The target was the penicillinase repressor from Lactobacillus sp. XA3: MKRLTVLEEEVMDVLWGTDQALSSQEISTLKEGLDANTSQTLLRRLRNKKFVEVVRIELRKKSLTRIYRPNISESDYLKSYISERGMKSLVSGFVPDHLDDLDGYTEDIVNTIKHKAEELRNN

The starting binder was a nanobody: QVQLVESGGGLVQSGDSLRLSCTASGRTLNLLLMGWYRQAPGKRRELVADILSTGRTNYADSVKGRFTISRDNTKDTVYLQMNSLKPEDTAVYYCNALDDDTDDAYWGKGTQVTVSS

Computed backbone of the complex, before any changes:
């Protein structure tokens, strides 16, 4: 799976951050610095790369409007270019820096991993 | 220039069936969507049904189970089979299409469907 550009990743971040399918206008409303025309161009590129799909067309203010959802999950994208060793290296470097004074974000990540591992062991 | 030509409208009685068709013609076309909207007097144009080039369909709740949309991509033609027609289905039915390559939208001139009680 090929690496996306920075702007393409910003569009995907919006789409992965919601369970709603979105138009280019809605994406530009949710992401500062992306206007609707730029978002439309990026969505066409992402669709050609099979990262997004059009799931319906809506008539909005007399314009036929494409509504998009991701085709590829955020985790599948990230796993495609991060090795197990790379992931372990990131975790190893992050955890020691925060071992004695974890912030809320670090603690949330650690607890998410612990809860998922507990879930899998108990099933 | 792309043109959408509808056919199959008319006057029928409640409980009857009609089949609408619409053909897109012009330049070589890559249509993401073909579909049908309708507009009754004094009301907004509303979706009836549409179909994506992938075959995915979408129906208004008021027509589910009675209407069936289908598409022949080799002829750029969309069909609407309308069964169990009701007087509230009376409207002008407009074919529409969306060009995947250009983002151009096309609308037909509409065909009248009138369902008498």
């Amino acid at each position: 799976m090929k690496r996306l550009t920075v702007l393409e990743e910003e569009v995907m971040d919006v789409l992965w951050g919601t369970d709603q399918a979105l138009s280019s206008q809605e994406i530009s409303t949710l992401k500062e610095g992306l206007d609707a025309n730029t978002s439309q161009t990026l969505l066409r590129r992402l669709r050609n790369k099979k990262f997004v799909e059009v799931v319906r067309i809506e008539l909005r203010k007399k314009s036929l409007t494409r509504i998009y959802r991701p085709n590829i999950s955020e985790s599948d994208y990230l796993k495609s270019y991060i090795s197990e060793r790379g992931m372990k290296s990131l975790v190893s470097g992050f955890v020691p820096d925060h071992l004695d004074d974890l912030d809320g974000y670090t603690e949330d990540i650690v607890n998410t991993i612990k809860h998922k591992a507990e879930e899998l062991r108990n099933n | 220039q792309v043109q959408l030509v509808e056919s199959g409208g008319g006057l029928v009685q409640s409980g009857d069936s009609l089949r609408l068709s619409c053909t897109a013609s012009g330049r070589t076309l890559n249509l993401l969507l073909m579909g049908w909207y309708r507009q009754a007097p004094g009301k907004r144009r509303e979706l009836v049904a549409d179909i994506l080039s992938t075959g995915r369909t979408n129906y208004a709740d008021s027509v589910k189970g009675r209407f069936t949309i289908s598409r022949d991509n080799t002829k750029d033609t969309v069909y609407l089979q309308m069964n169990s027609l009701k007087p509230e289905d009376t409207a002008v039915y407009y074919c529409n299409a969306l060009d995947d390559d250009t983002d151009d939208a096309y609308w037909g001139k509409g065909t009248q469907v009138t369902v008498s009680s």

The site combined a helical surface, carrying the target's Gln40, Arg44 and Arg47, with neighbouring strands that presented Val54, Ile57, Leu59, Leu64 and Arg66. Two aspartates in the binder's CDR3 faced the arginines, while hydrophobic side chains from CDR1, CDR3 and the framework lay against the strands. Residues are numbered sequentially along each chain, not by an antibody scheme, and all mutations were in the binder. Every structure and change in binding came from computation, not experiment.

The first candidate, carrying p.Leu32Arg + p.Asp100Thr, was predicted to bind far less well than the starting design, which remained the incumbent. Leu32 had rested against the target's Val54 and Arg66. Asp100 had formed salt bridges with the target's Arg47 and Arg66, plus a backbone hydrogen bond to the latter. No reliable pose emerged, plausibly because the mutations added a positive charge and removed a negative one beside an already positive surface.

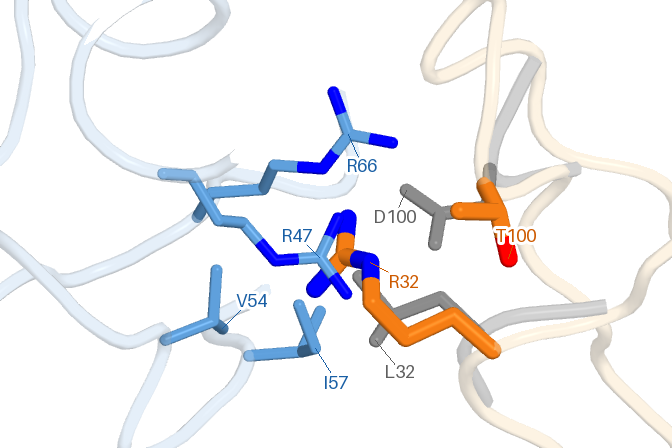
The p.Leu32Arg + p.Asp100Thr candidate is laid onto the incumbent's pose, with old side chains in gray, new ones in orange, and target Arg47, Val54, Ile57 and Arg66 in blue. These views use one predicted model apiece and draw its polar contacts as dashes; the discussion ignores those that don't recur across predictions.

With p.Arg56Ser + p.Ala97Ile, predicted affinity held about level, and the incumbent stayed. In CDR2, Arg56 had only grazed the target's Val55, and serine made no lasting contact. Position 97 brushed the target's Leu64 as either alanine or isoleucine. Neither position seemed to contribute much in this design.

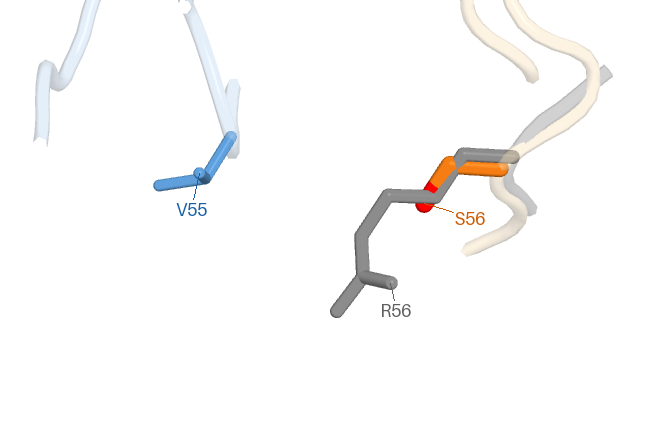
The p.Arg56Ser mutation is shown beside target Val55.

Upon p.Arg56Trp + p.Asp100Gln, the complex was predicted to form far less readily, and its arrangement became uncertain. Glutamine can hydrogen-bond but lacks the charge with which Asp100 held the target's Arg47 and Arg66. That was a likely cost, although the bulky tryptophan near the target's Val55 could also have interfered.

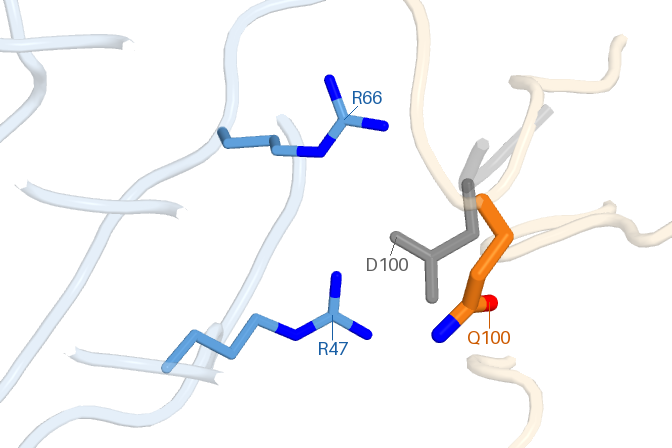
The p.Asp100Gln mutation is shown with target Arg47 and Arg66.

The candidate p.Leu32Pro + p.Leu98Phe was classed by prediction as strongly affinity-reducing. Leu32 had touched the target's Val54 and Arg66, and Leu98 the target's Leu64, but the new complex could not be placed with confidence. Proline restricts the backbone and might have distorted CDR1, while phenylalanine needs extra room in CDR3. This pair alone could not distinguish those effects.

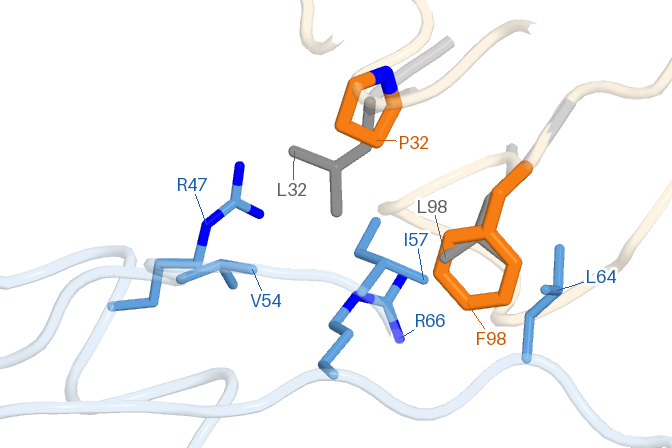
The p.Leu32Pro + p.Leu98Phe mutations are shown with target Arg47, Val54, Ile57, Leu64 and Arg66.

For p.Leu32Arg + p.Asp100Leu, the prediction was a severe impairment, again without a dependable pose. Leucine offered no charge to the target's Arg47 and Arg66, and Arg32 would have brought a like charge near the latter. A hydrophobic residue at position 100 thus fared no better than threonine had alongside the same arginine.

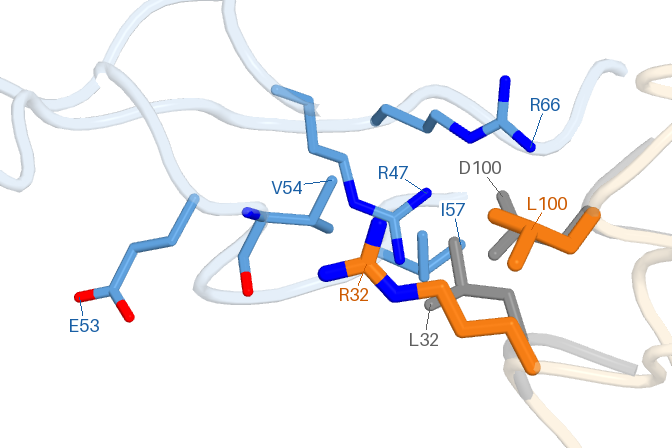
The p.Leu32Arg + p.Asp100Leu candidate is laid onto the incumbent's pose near target Arg47, Glu53, Val54, Ile57 and Arg66.

Carrying p.Asp103Gln + p.Ala105Tyr, the binder underperformed the incumbent in predicted binding. Asp103 had hydrogen-bonded to the target's Gln40 and formed salt bridges with its Arg44 and Arg66; glutamine managed only a hydrogen bond to Arg66. Tyr105 kept alanine's contact with the target's Leu64 and added a hydrogen bond to the backbone of its Lys62. Elsewhere, the binder's Leu98 lost its packing and Asp100 its backbone bond. The added bond apparently could not repay these losses.

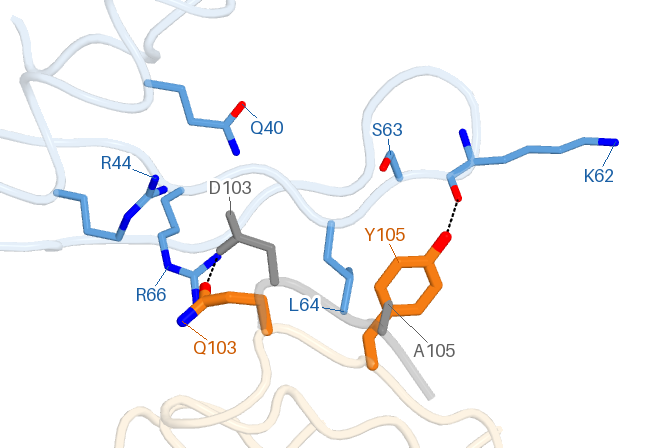
The p.Asp103Gln + p.Ala105Tyr mutations are shown with target Gln40, Arg44, Lys62, Ser63, Leu64 and Arg66.

As a result of p.Asn96Trp + p.Ala105Phe, computed affinity decreased. Both old residues had reached only the target's Leu64, whereas both rings also reached its Ile57, and Phe105 its Arg66. However, the pose shifted. The binder's Leu47 came against the target's Ile57, Glu58 and Leu59, while its Leu32, Tyr37 and Leu98 each lost a contact. The added bulk seemed to displace existing packing.

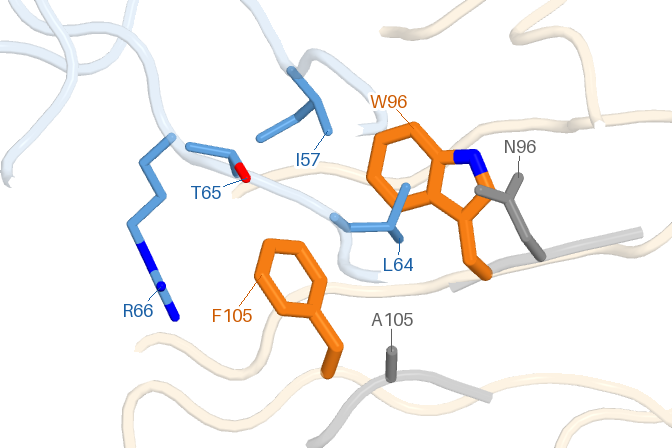
The p.Asn96Trp + p.Ala105Phe mutations are shown with target Ile57, Leu64, Thr65 and Arg66.

With p.Leu52Ala + p.Arg56Gly, the modelled complex formed far less readily and had no trustworthy pose. Leu52 had only skimmed the target's Val54, Val55 and Ile57, and Arg56 its Val55, so contacts did not explain so large a drop. Since serine had been tolerated at position 56, the loss of leucine or the flexibility of glycine may have unsettled CDR2.

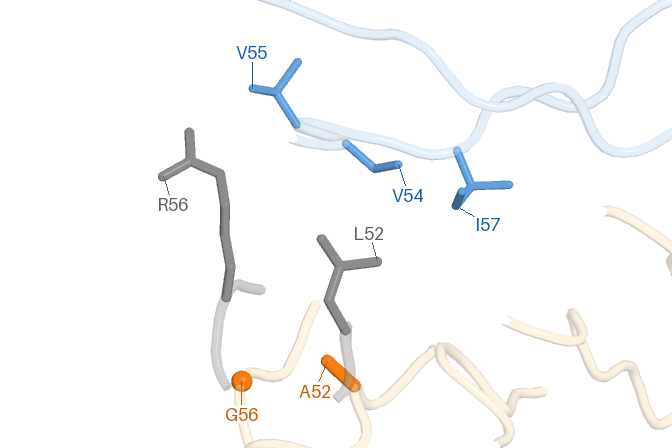
The p.Leu52Ala + p.Arg56Gly mutations are shown with target Val54, Val55 and Ile57.

The prediction for p.Asp100Tyr + p.Ala105Ser was strongly affinity-reducing, with no clear binding arrangement. Tyrosine could not reproduce the salt bridges to the target's Arg47 and Arg66, and serine put a polar group where alanine had met its Leu64. Four different replacements of Asp100 had now accompanied large drops, suggesting that its charge mattered, though none was tested alone.

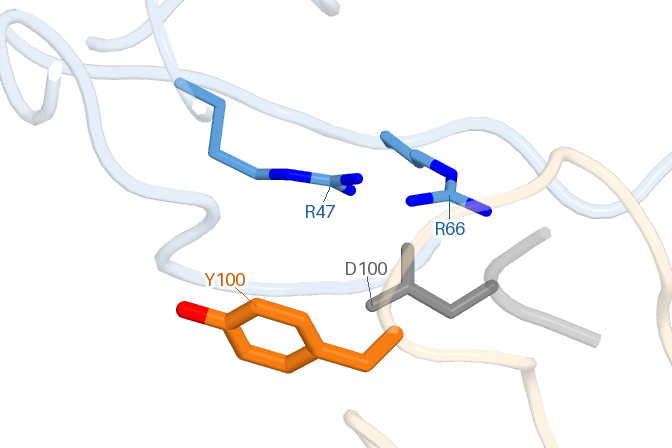
The p.Asp100Tyr mutation is shown with target Arg47 and Arg66.

The candidate p.Leu33Asn + p.Leu98Phe was a predicted improvement and became the incumbent. Asn33 lay against the target's Ile57, as leucine had. Where Leu98 had reached only the target's Leu64, Phe98 also covered its Ile57 and Arg66, a natural fit for a flat ring among aliphatic groups and an arginine. The binder's Arg45 and Leu52 gained packing on the target's Leu59 and Ile57 respectively, and its Asn58 bonded to the backbone of target Val55, while its Leu32, Ala105 and Trp107 each gave up a contact. Phe98 was a plausible contributor, though not isolated, and its success here cast suspicion on Pro32 in the earlier pairing.

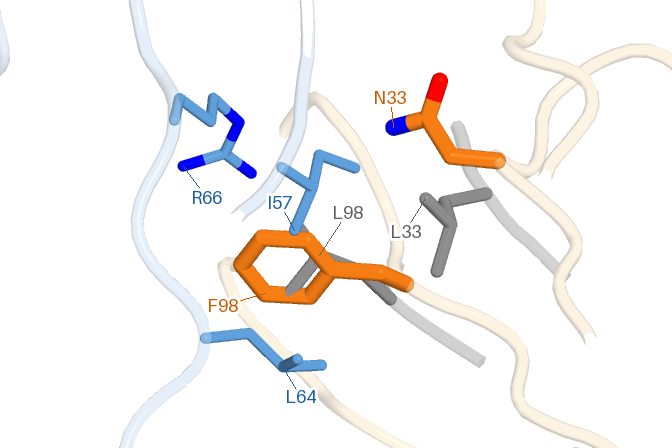
The p.Leu33Asn + p.Leu98Phe mutations are shown with target Ile57, Leu64 and Arg66.

Carrying p.Arg56Met + p.Asp103His, the binder fell far short of the new incumbent in predicted binding. Arg56 had by now come to pack against the target's Val55 and hydrogen-bond to its backbone, despite lying near the like charge of target Arg69. Methionine kept only the packing. His103 offered one hydrogen bond to the target's Arg66 in place of aspartate's links to Gln40, Arg44 and Arg66. Both losses may have counted.

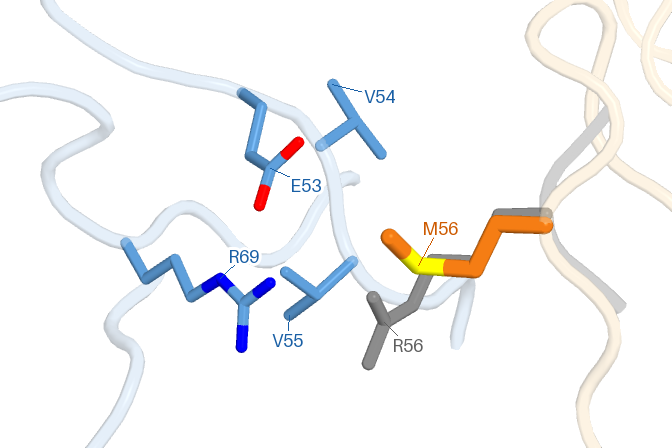
The p.Arg56Met mutation is shown with target Glu53, Val54, Val55 and Arg69.

As a result of p.Thr54Asn + p.Asp99Ser, predicted affinity increased, and this candidate took over as the incumbent. Thr54 had made no lasting contact, whereas the new asparagine hydrogen-bonded to the backbone of the target's Val54. Ser99 preserved aspartate's backbone bond to the target's Arg66, an interaction that needs no charged side chain. The binder's Arg56 exchanged its hydrogen bond for a salt bridge with target Glu53, and its Trp107 returned to target Leu59. These gains apparently outweighed the loss of the binder's Asp100 backbone bond to target Arg66 and its Asp101 salt bridge with target Arg47.

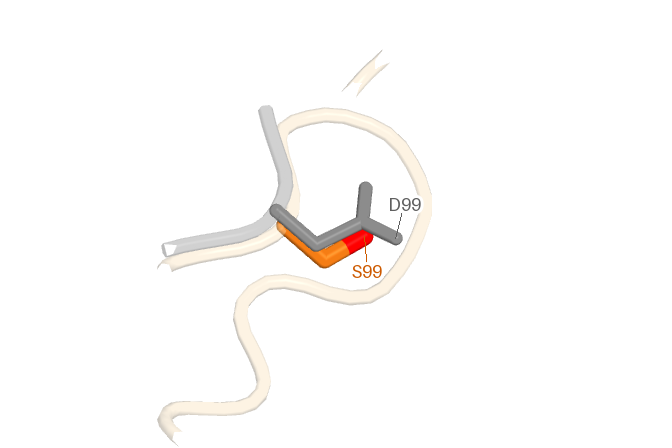
The p.Asp99Ser mutation is shown, with no target residue near enough to be drawn.

Upon p.Asn33Phe + p.Ala105Tyr, the complex was expected to form far less readily, and no pose was convincing. Asn33 had sat against the target's Ile57, and Ala105 had scarcely reached its Leu64. Two new rings may have crowded the patch already occupied by the binder's Phe98.

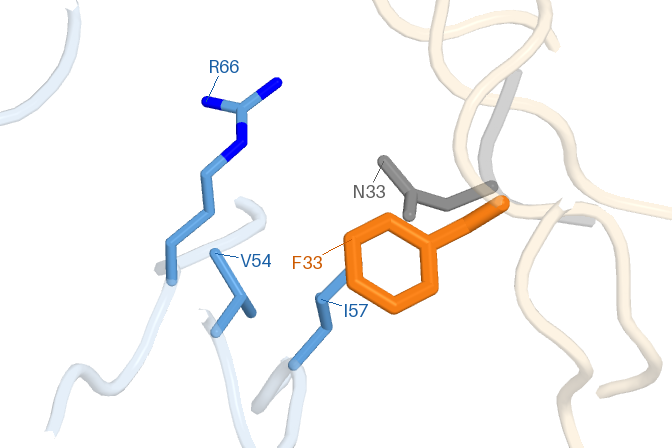
The p.Asn33Phe mutation is laid onto the incumbent's pose near target Val54, Ile57 and Arg66.

The candidate p.Arg56Met + p.Asp103Trp was computed to be strongly affinity-reducing. Methionine kept contact with the target's Val55 but forfeited the salt bridge to its Glu53. Trp103 lay against the target's Gln40, Arg44 and Arg66 without aspartate's hydrogen bond or salt bridges. The binder's Leu52 gained target Val55, while its Trp107 lost target Leu59. Covering polar residues appeared a poor substitute for pairing with them.

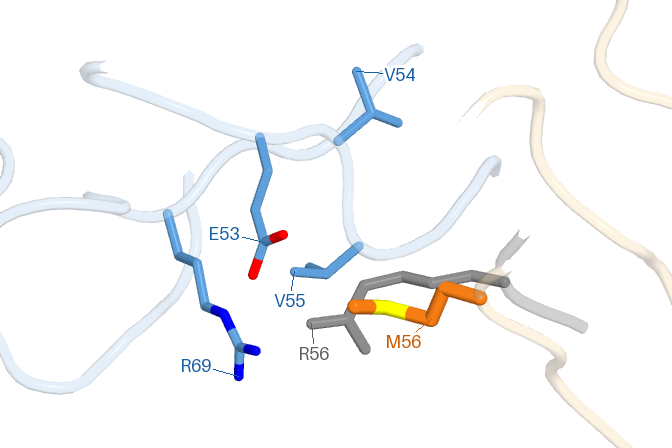
The p.Arg56Met mutation is shown with target Glu53, Val54, Val55 and Arg69.

For p.Phe98Trp + p.Ser99Gln, the prediction was a major impairment, with the binder's placement unresolved. Phe98 had fitted among the target's Ile57, Leu64 and Arg66, and Ser99 had bonded through its backbone to that arginine. Enlarging both neighbours may have overfilled the space or bent CDR3.

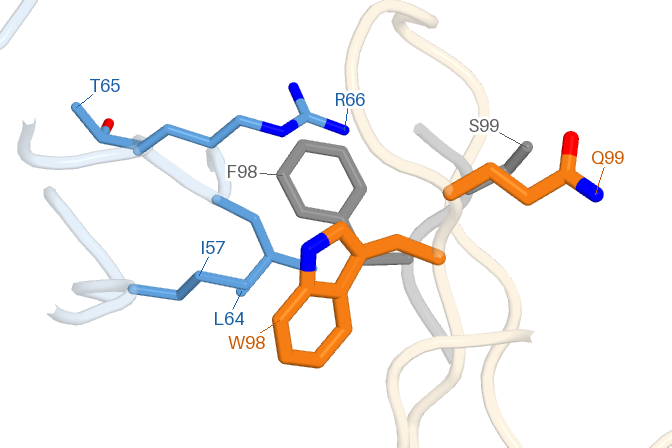
The p.Phe98Trp + p.Ser99Gln candidate is laid onto the incumbent's pose near target Ile57, Leu64, Thr65 and Arg66.

Carrying p.Asn58Val + p.Phe98Met, the binder was predicted to underperform the incumbent by a wide margin. Val58 still touched the target's Arg56, and Met98 reached the same three target residues as phenylalanine, so the mutated positions' contacts did not explain the drop. Elsewhere, the binder's Asn54 lost its hydrogen bond and its Asp100 lost the salt bridge to target Arg66. New contacts from the binder's Tyr37, Leu52 and Asp101 apparently did not compensate.

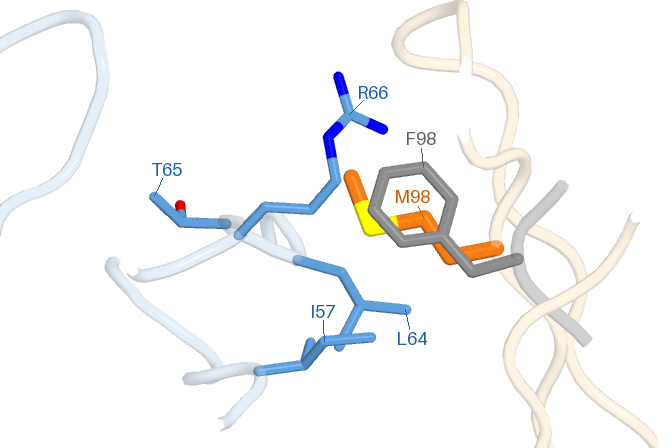
The p.Phe98Met mutation is shown with target Ile57, Leu64, Thr65 and Arg66.

The best design overall therefore carried p.Leu33Asn + p.Thr54Asn + p.Leu98Phe + p.Asp99Ser. It was predicted to bind far better than the starting design, although confidence in its modelled interface was only moderate.

Its sequence was: QVQLVESGGGLVQSGDSLRLSCTASGRTLNLLNMGWYRQAPGKRRELVADILSNGRTNYADSVKGRFTISRDNTKDTVYLQMNSLKPEDTAVYYCNAFSDDTDDAYWGKGTQVTVSS

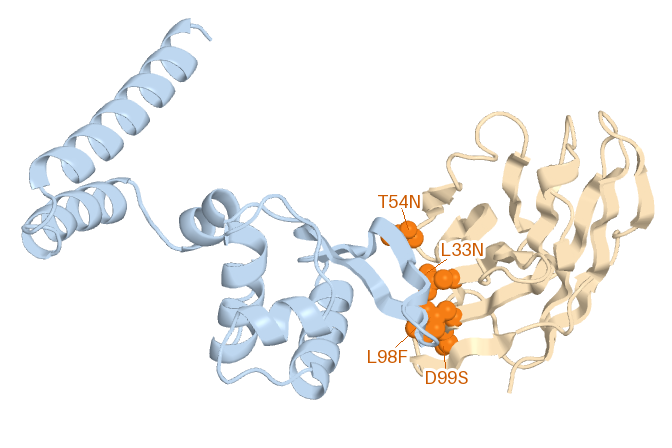
The whole final complex is shown with the target in pale blue, the binder in pale orange, and side chains that differ from the start as orange spheres.

Against this target, the predictions favored aspartates at binder positions 100 and 103, facing the target's Arg44, Arg47, Arg66 and Gln40. They favored phenylalanine at position 98, spanning the target's Ile57, Leu64 and Arg66, with a small serine beside it at 99. Along the target's strand, the preferred binder offered Asn33 and Leu52 to Ile57, Asn54 to the backbone of Val54, Arg56 to Glu53 and Asn58 to the target's own Arg56. Its framework residues Tyr37, Arg45 and Trp107 covered target Leu59.

The predictions disfavored candidates that removed either key aspartate, put arginine or proline at binder position 32, stripped down CDR2, or added rings at positions 33, 96 or 105. Because mutations always came in pairs, each single-position preference remained an inference. Together, they pointed to a binder that paired the target's arginines with acids and covered its hydrophobic strands without crowding them.